# Fitting a minibinder to a hydrogenase maturation protease

This site on a hydrogenase maturation protease from Chromatiaceae poses a mixed chemical problem. Nonpolar side chains lie close to both acidic and basic ones, so a binder has to cover a greasy surface while accommodating charges of either sign. All structures and binding effects described here are computed, with none measured in the laboratory.

Target sequence: MMRIESAPAAAPILVFGIGNPSRGDDALGPLLIERLMREQAVGRLPGVDLLTDFQFQPEHALDLRTRRQLVVVDANLNGAAPFAVHRLAPDAGMSHSTHAMGAAELLAITLRLYGRAPDAWLLAVRGVDFELGSDLSSPARDHLDAVTDYLIECRCRLVSRRQFSIQALSA

Starting binder, 64 residues: MTDEEQDRRIRRIVKAVKRLISEPSGNPKSRKKIIEYIEELIDEYGGSNPELVALLKILLEMLR

Backbone model:
């Protein structure tokens, strides 16, 4: 059965959580999105759309085309705890990989298709245990709490603006 | 056709094509036949759906 949904205008900010919920701490991206949905339901995060997927796909360019800002949230084995913040730039040149498309490649696809791409940031959340079938590890729960609080704080500081204040915190 | 209806159609076609690309290596279809099918879709939609055509060309580049 197909539902007809009304089409809300796309929000200027997209937060995109990447990961496989069946692989322990790789659930950090999807779980963050789940938490942000609850925050949004109680009136926080105005002007934010939320998406999650296992990995980026070329048609996600349709989701990026009108956004002012993209925030990607992904799990990381090797980064700083609780999380690290990186600026993303489009990068078309390197991938003929048969496996996962990266955020930089998706930005390059978006730029190629539409002549523009959002201002983009990666929040790399430190994970510990990525074993198939594992629950989220205790350290990862703490890191998830930290990055959730960080994003809420970034949005609250610029409540009258249509972006996260990541530039103000990470510059 | 509304922008929403067009987006849904684009996503459906791209998803269907990605499914064909992702089938196990034991699939009797050859890579060459999948490439030819994508090229036929590009020709079919060439003047009518430029976003779809652009995405199909990206999928083709990823196969090669």
């Amino acid at each position: 059965m197909m539902r007809i949904e009304s089409a809300p205008a796309a929000a200027p900010i997209l937060v995109f959580g990447i990961g496989n919920p069946s692989r322990g701490d790789d659930a950090l991206g999807p779980l963050l999105i789940e938490r942000l949905m609850r925050e949004q339901a109680v009136g926080r995060l105005p002007g934010v759309d939320l998406l999650t997927d296992f990995q980026f796909q070329p048609e996600h360019a349709l989701d990026l085309r009108t956004r002012r800002q993209l925030v990607v949230v992904d799990a990381n084995l090797n980064g700083a705890a609780p999380f690290a913040v990186h600026r993303l730039a489009p990068d078309a040149g390197m991938s003929h990989s048969t496996h996962a498309m990266g955020a930089a490649e998706l930005l390059a696809i978006t730029l190629r298709l539409y002549g523009r791409a959002p201002d983009a940031w990666l929040l790399a959340v430190r994970g510990v245990d990525f074993e198939l079938g594992s629950d989220l590890s205790s350290p990862a729960r703490d890191h998830l709490d930290a990055v959730t609080d960080y994003l809420i704080e970034c949005r609250c500081r610029l409540v009258s603006r249509r972006q996260f204040s990541i530039q103000a915190l990470s510059a | 056709m509304t922008d929403e209806e067009q987006d849904r159609r684009i996503r459906r076609i791209v998803k269907a094509v990605k499914r064909l690309i992702s089938e196990p290596s034991g699939n009797p279809k050859s890579r060459k036949k999948i490439i030819e099918y994508i090229e036929e879709l590009i020709d079919e939609y060439g003047g009518s759906n430029p976003e779809l055509v652009a995405l199909l060309k990206i999928l083709l580049e990823m196969l090669r």

Below, residues belong to the binder unless marked as the target's. In the starting model, I10 and V14 on helix 1 join A54, L55 and I58 on helix 3 to cover target P58, E59, L62, I109 and L113. Around them, D7 pairs with target R65, R11 with target D63, K18 with target E59, and E61 with target R112. Each step applies one or more swaps to the baseline, the best design so far.

## The polar contacts of helices 1 and 3

Step 1 makes the swap K18R, which is expected to enhance affinity. Arginine keeps lysine's hydrogen bond to target Q57 and salt bridge to target E59, and it also rests against that glutamine. Its broad, flat guanidinium group plausibly offers more contact surface. Although I58 loses contact with target P58, R18 enters the baseline.

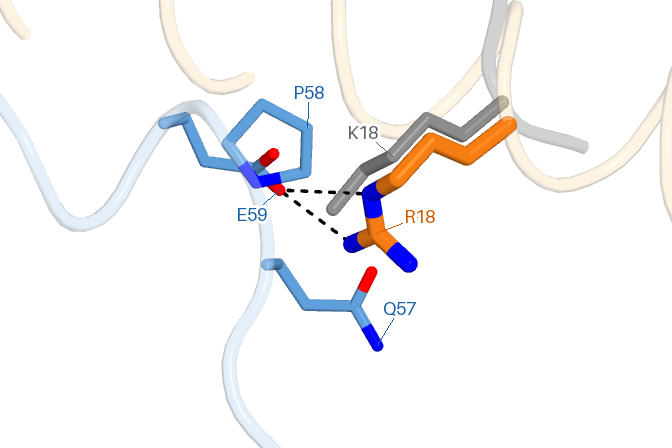
K18R beside target Q57, P58 and E59, with the old side chain gray, the new one orange and target residues blue. Dashes in these pictures mark polar contacts in a single prediction; some don't hold up in repeat predictions, and the text doesn't count them.

Step 2 combines R18S, E51Q, A54W and M62H, and is computed to be strongly unfavorable. No reliable placement emerges, so only the old contacts offer clues. Serine is probably too short to reach target Q57 and E59, glutamine lacks the charge that pairs E51 with target R65, and tryptophan may crowd target L113. The baseline stands.

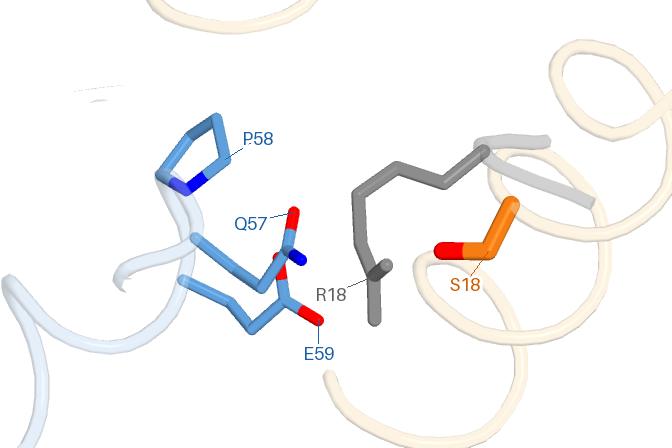
R18S near target Q57, P58 and E59, with the variant overlaid on the earlier pose.

Step 3, with E5W, R8D, E51Y and I58F, is heavily disfavored by the calculation and is set aside. The binding arrangement becomes uncertain. E5 and R8 have no lasting target contacts to lose, which suggests looking at helix 3: phenylalanine may be too bulky where I58 meets target I109, and tyrosine removes the charge at 51. Neither cause is isolated.

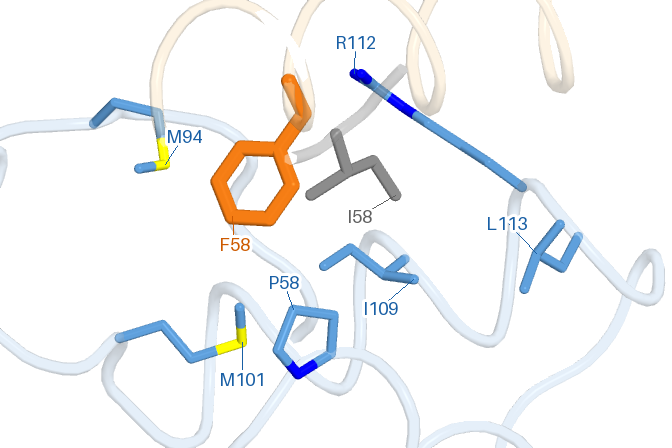
I58F among target P58, M94, M101, I109, R112 and L113.

Step 4 introduces E5M, D7Y, R11I and R18D, which together are expected to reduce affinity sharply. The model cannot place this variant with confidence, and it is dropped. Helix 1 gives up the side chains that pair with target R65, D63 and E59, and D18 would likely repel that last acid.

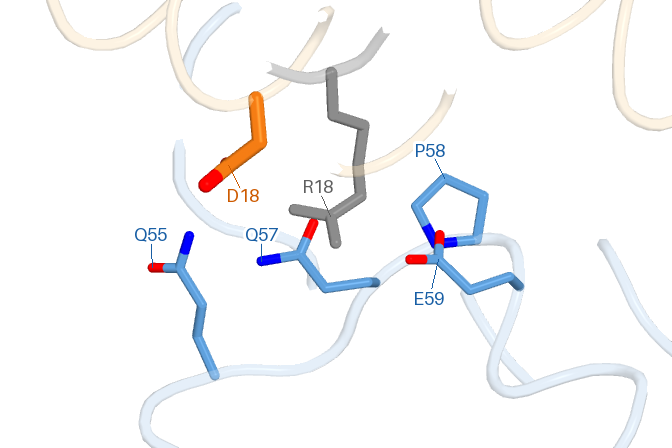
R18D overlaid on the earlier pose, near target Q55, Q57, P58 and E59.

Step 5 tries S22A and is computed to be about neutral. Neither side chain holds a steady contact with the target from this part of helix 1, so the hydroxyl appears dispensable. The baseline keeps serine.

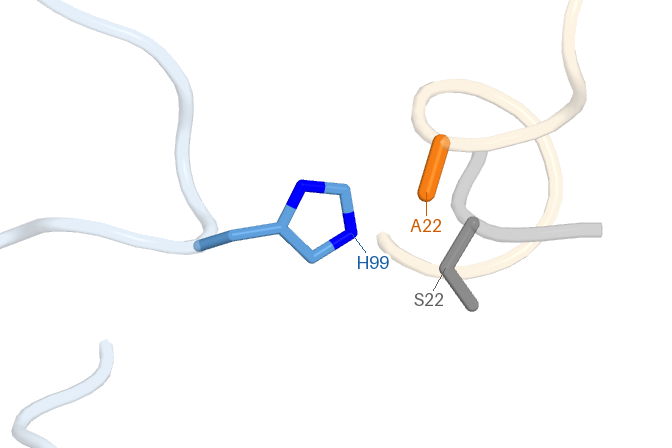
S22A with target H99.

Step 6 brings together E4G, R8I, L59M and E61Q, and the calculation strongly disfavors it. The salt bridge from E61 to target R112 dwindles to a glancing contact, and L55 no longer lies against target E59. Position 59 grazes target P58 either way, while position 4 loses a faint touch on target E5. The missing charge pair is a plausible cause, though glycine may also loosen helix 1. Nothing is kept.

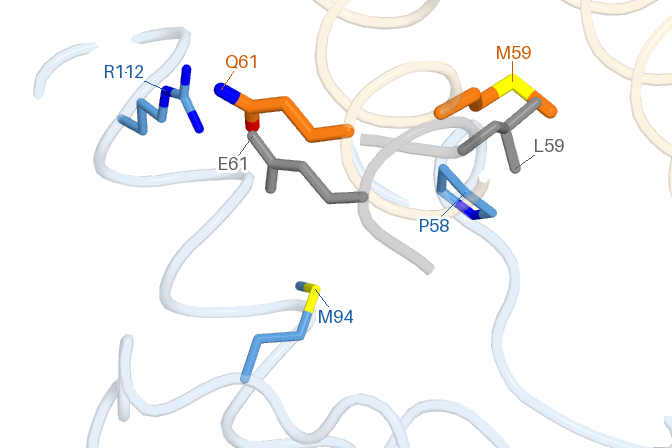
E61Q and L59M with target P58, M94 and R112.

Step 7 makes R11E alone and is expected to reduce affinity greatly. R11 lies along target L62 and forms a salt bridge with target D63, whereas the glutamate variant has no dependable bound position. Setting one acid opposite another probably turns attraction into repulsion. Because this is a single swap, the loss can be assigned to position 11, and arginine stays.

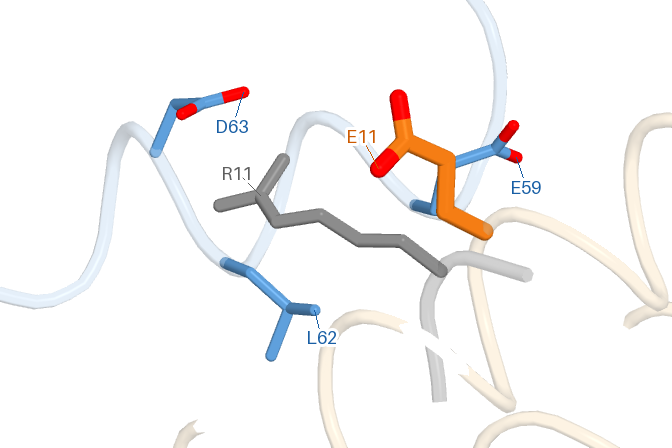
R11E overlaid on the earlier pose, with target E59, L62 and D63.

## The nonpolar patch and its rim

Step 8 combines V14M, A54I, K57E and I58V, and is computed to be favorable. M14 reaches target P58 as well as target E59. I54 extends alanine's contact with target L113 to target R112, and V58 meets target P58 while retaining target I109. Where K57 has no steady partner, E57 forms a salt bridge with target R112. Elsewhere, D7 gains contact with target L62, and E51 with target L113.

Fuller packing and better charge matching could both contribute, but their shares cannot be separated. All four swaps join the baseline.

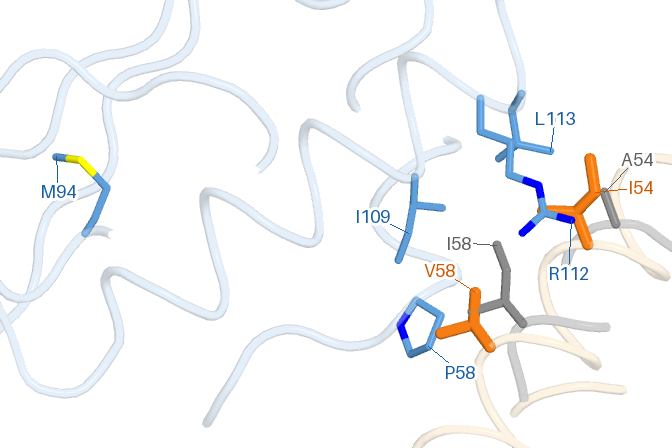
I58V and A54I among target P58, M94, I109, R112 and L113.

Step 9 applies D7L, E51D, E57A and L59A, a set computed to be highly unfavorable. The model settles on no convincing complex. L7 and A57 cannot form salt bridges with target R65 and R112, D51 has a shorter reach, and A59 offers less surface to target P58. These losses may add up, and the baseline is unchanged.

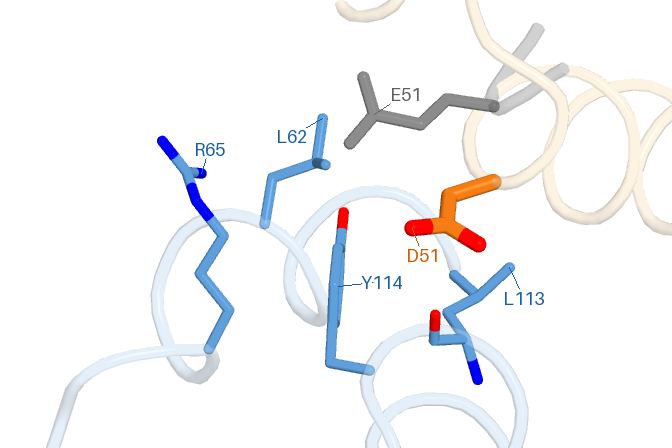
E51D with target L62, R65, L113 and Y114.

Step 10 tests R11M, R18Q, E51W and L59A, and is expected to reduce affinity by a wide margin. Its placement is unreliable, and it is discarded. Methionine and glutamine retain some length but carry no charge for target D63 and E59, which may matter alongside the altered bulk on helix 3.

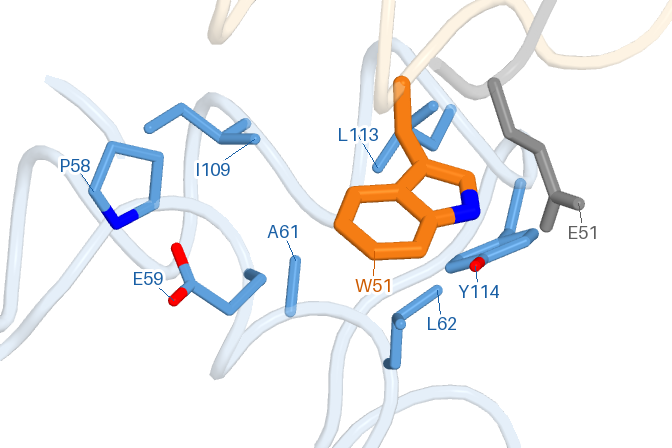
E51W overlaid on the earlier pose, with target residues including L62, L113 and Y114.

Step 11, comprising R11H, R18M, E51R and L55M, is strongly disfavored by the calculation. Without a trustworthy bound structure, the reasons remain inferences. Mostly neutral histidine and nonpolar methionine are poor partners for the target's acids, R51 may repel target R65, and M55 may disturb leucine's fit against target P58, E59 and L113. None is carried forward.

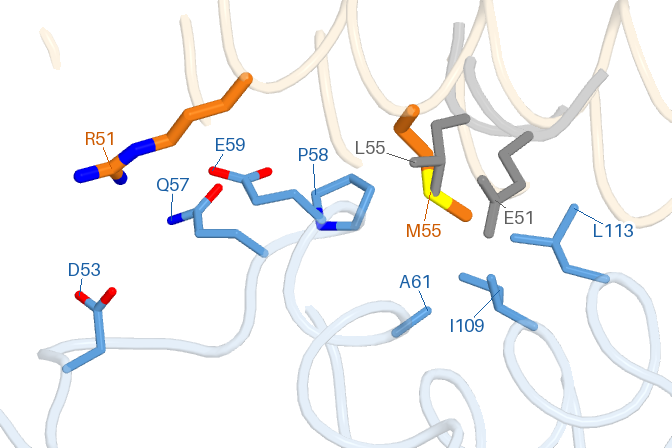
L55M and E51R with target residues including P58, E59, I109 and L113.

Step 12 makes D7S, I10M, R18E and L55N, and is computed to be very unfavorable. The binder's position is unresolved, and the baseline holds. Glutamate at 18 would face the like charge of target E59, while asparagine at 55 would put a polar amide on a largely nonpolar patch. Serine also gives up the charge that D7 presents to target R65.

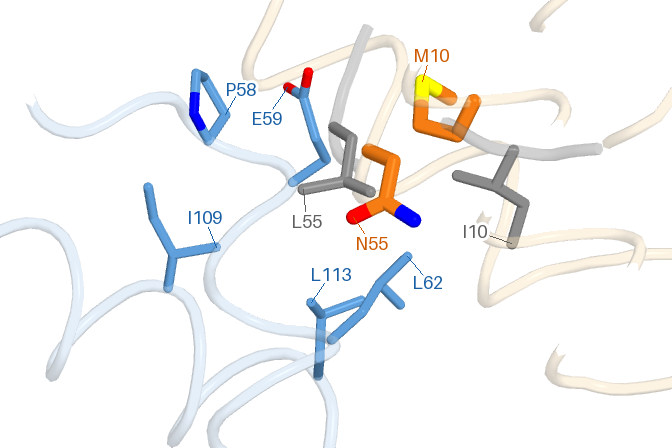
L55N and I10M overlaid on the earlier pose, with target P58, E59, L62, I109 and L113.

## Position 18 and the surface beyond it

Step 13 makes the reversal R18K, with essentially no change in predicted affinity. Lysine preserves the salt bridge to target E59 and the hydrogen bond to target Q57, and now also rests against that glutamine. Arginine's advantage in step 1 therefore seems to depend on the surrounding design. R18 remains in the baseline.

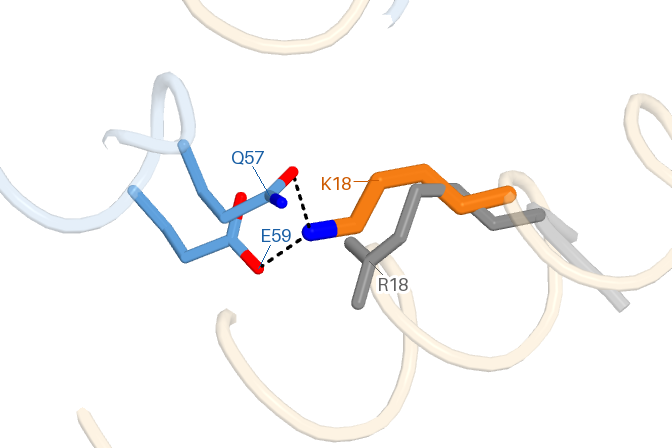
R18K beside target Q57 and E59.

Step 14 tries R19G, which the calculation treats as roughly neutral. Although next in sequence to R18, position 19 has no steady target contact before or after. Glycine often destabilizes helices, but no such cost is evident here. The swap is not adopted.

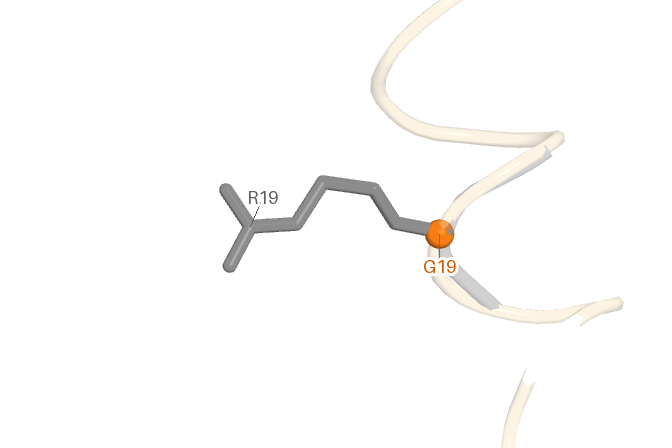
R19G with the old binder overlaid on the new pose and no target residue close enough to draw.

Step 15 makes R31K on helix 2 and leaves expected affinity about the same. The positive charge is conserved, and neither residue engages the target. The baseline retains R31.

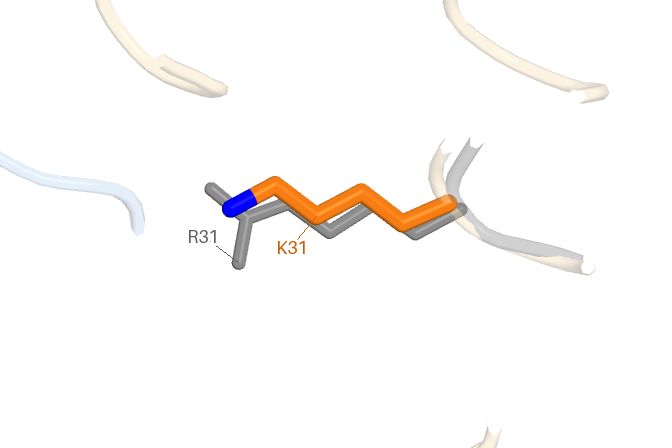
R31K with the old binder overlaid on the new pose and no target residue within drawing range.

## Around target R65 and the helix ends

Step 16 introduces E51A and is computed to make little difference. E51 forms a salt bridge with target R65, hydrogen-bonds to target Y114 and lies against target L113 and Y114. Alanine merely brushes target L113, so the contacts do not explain the result. Perhaps glutamate's interactions only just repay the cost of shedding water. E51 stays, but this step cautions against blaming its lost contacts for the earlier combined results.

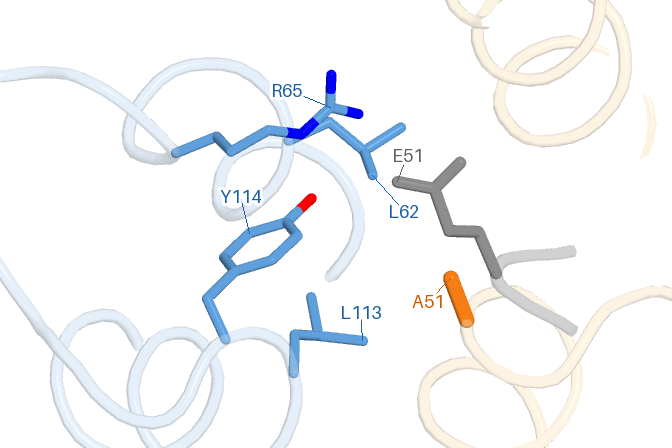
E51A with target L62, R65, L113 and Y114.

Step 17 combines D7E, I10V, R11L and E51I, and is expected to reduce affinity severely. No secure placement is found, and the set is dropped. Given steps 7 and 16, losing the pairing of R11 with target D63 is the leading suspect. However, all three helix 1 swaps also alter side chains that rest on target L62.

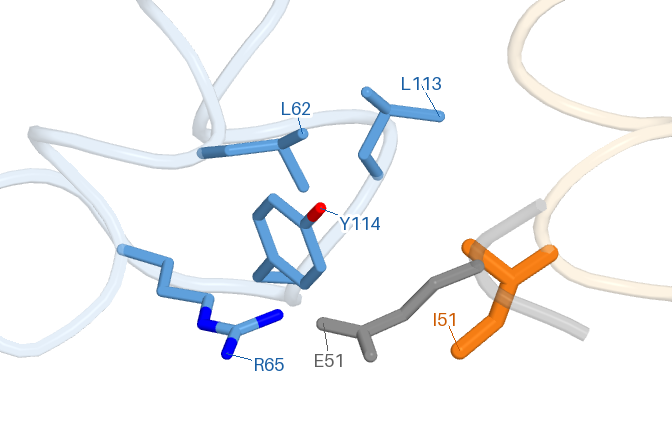
E51I with target L62, R65, L113 and Y114.

Step 18 combines D3Q, E4A, P24Y and M62F, and is favored by the calculation. Q3 lies against target R65, where D3 has no steady contact, and L55 gains contact with target L62. Positions 4 and 24 stay unengaged, and F62 only grazes target P58, as methionine does. These modest changes do not clearly explain the gain, which may partly arise within the binder's fold. All four swaps are kept.

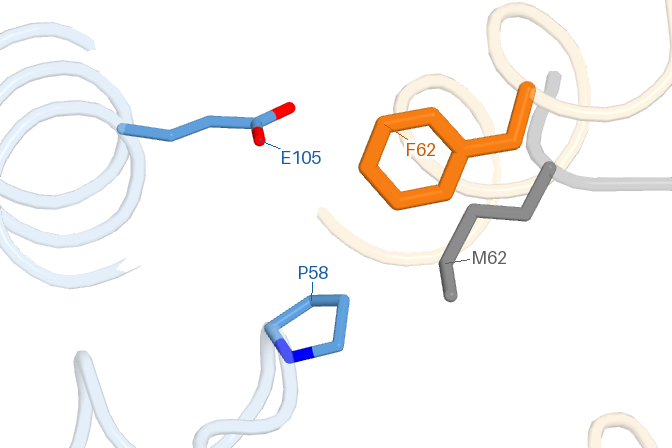
M62F near target P58 and E105.

## The interface as a whole

The best design is the product of step 18, carrying the swaps of steps 1 and 8 as well. It is strongly favored over the start by the calculation, and its interface is predicted with confidence.

Final sequence: MTQAEQDRRIRRIMKAVRRLISEYSGNPKSRKKIIEYIEELIDEYGGSNPELVILLEVLLEFLR

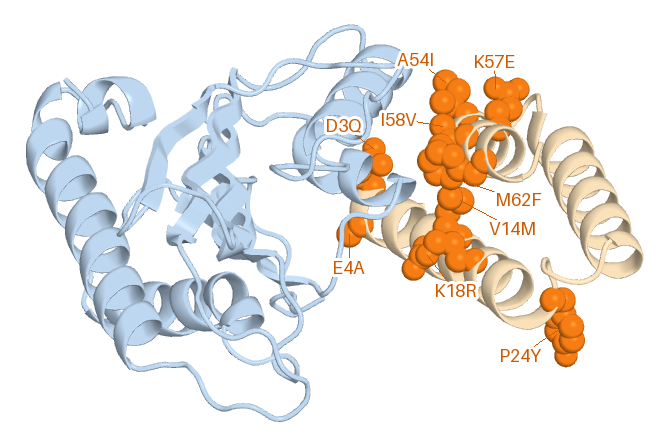
The final complex, with the target pale blue, the binder pale orange and side chains that differ from the start as orange spheres.

The predictions favor a nonpolar center bordered by matched charges. I10, M14, I54, L55 and V58 cover target P58, L62, I109 and L113 with medium-sized nonpolar side chains. Aromatics at 54 or 58 and a polar residue at 55 appear only in disfavored combinations, so they merit caution, though none is tested alone.

On helix 1, the predictions favor positive residues opposite the target's acids: arginine at 11 for target D63, despite the nearby like charge of target R3, and arginine or lysine at 18 for target Q57 and E59. Opposite the target's arginines they favor acids, with D7 facing target R65 and both E57 and E61 facing target R112, although that evidence comes from combined swaps. Position 51 tolerates alanine, and positions 19, 22 and 31 tolerate the swaps tried. The clearest thing to avoid is removing or reversing the positive charge at 11 or 18, since every variant that does so is computed to be strongly unfavorable.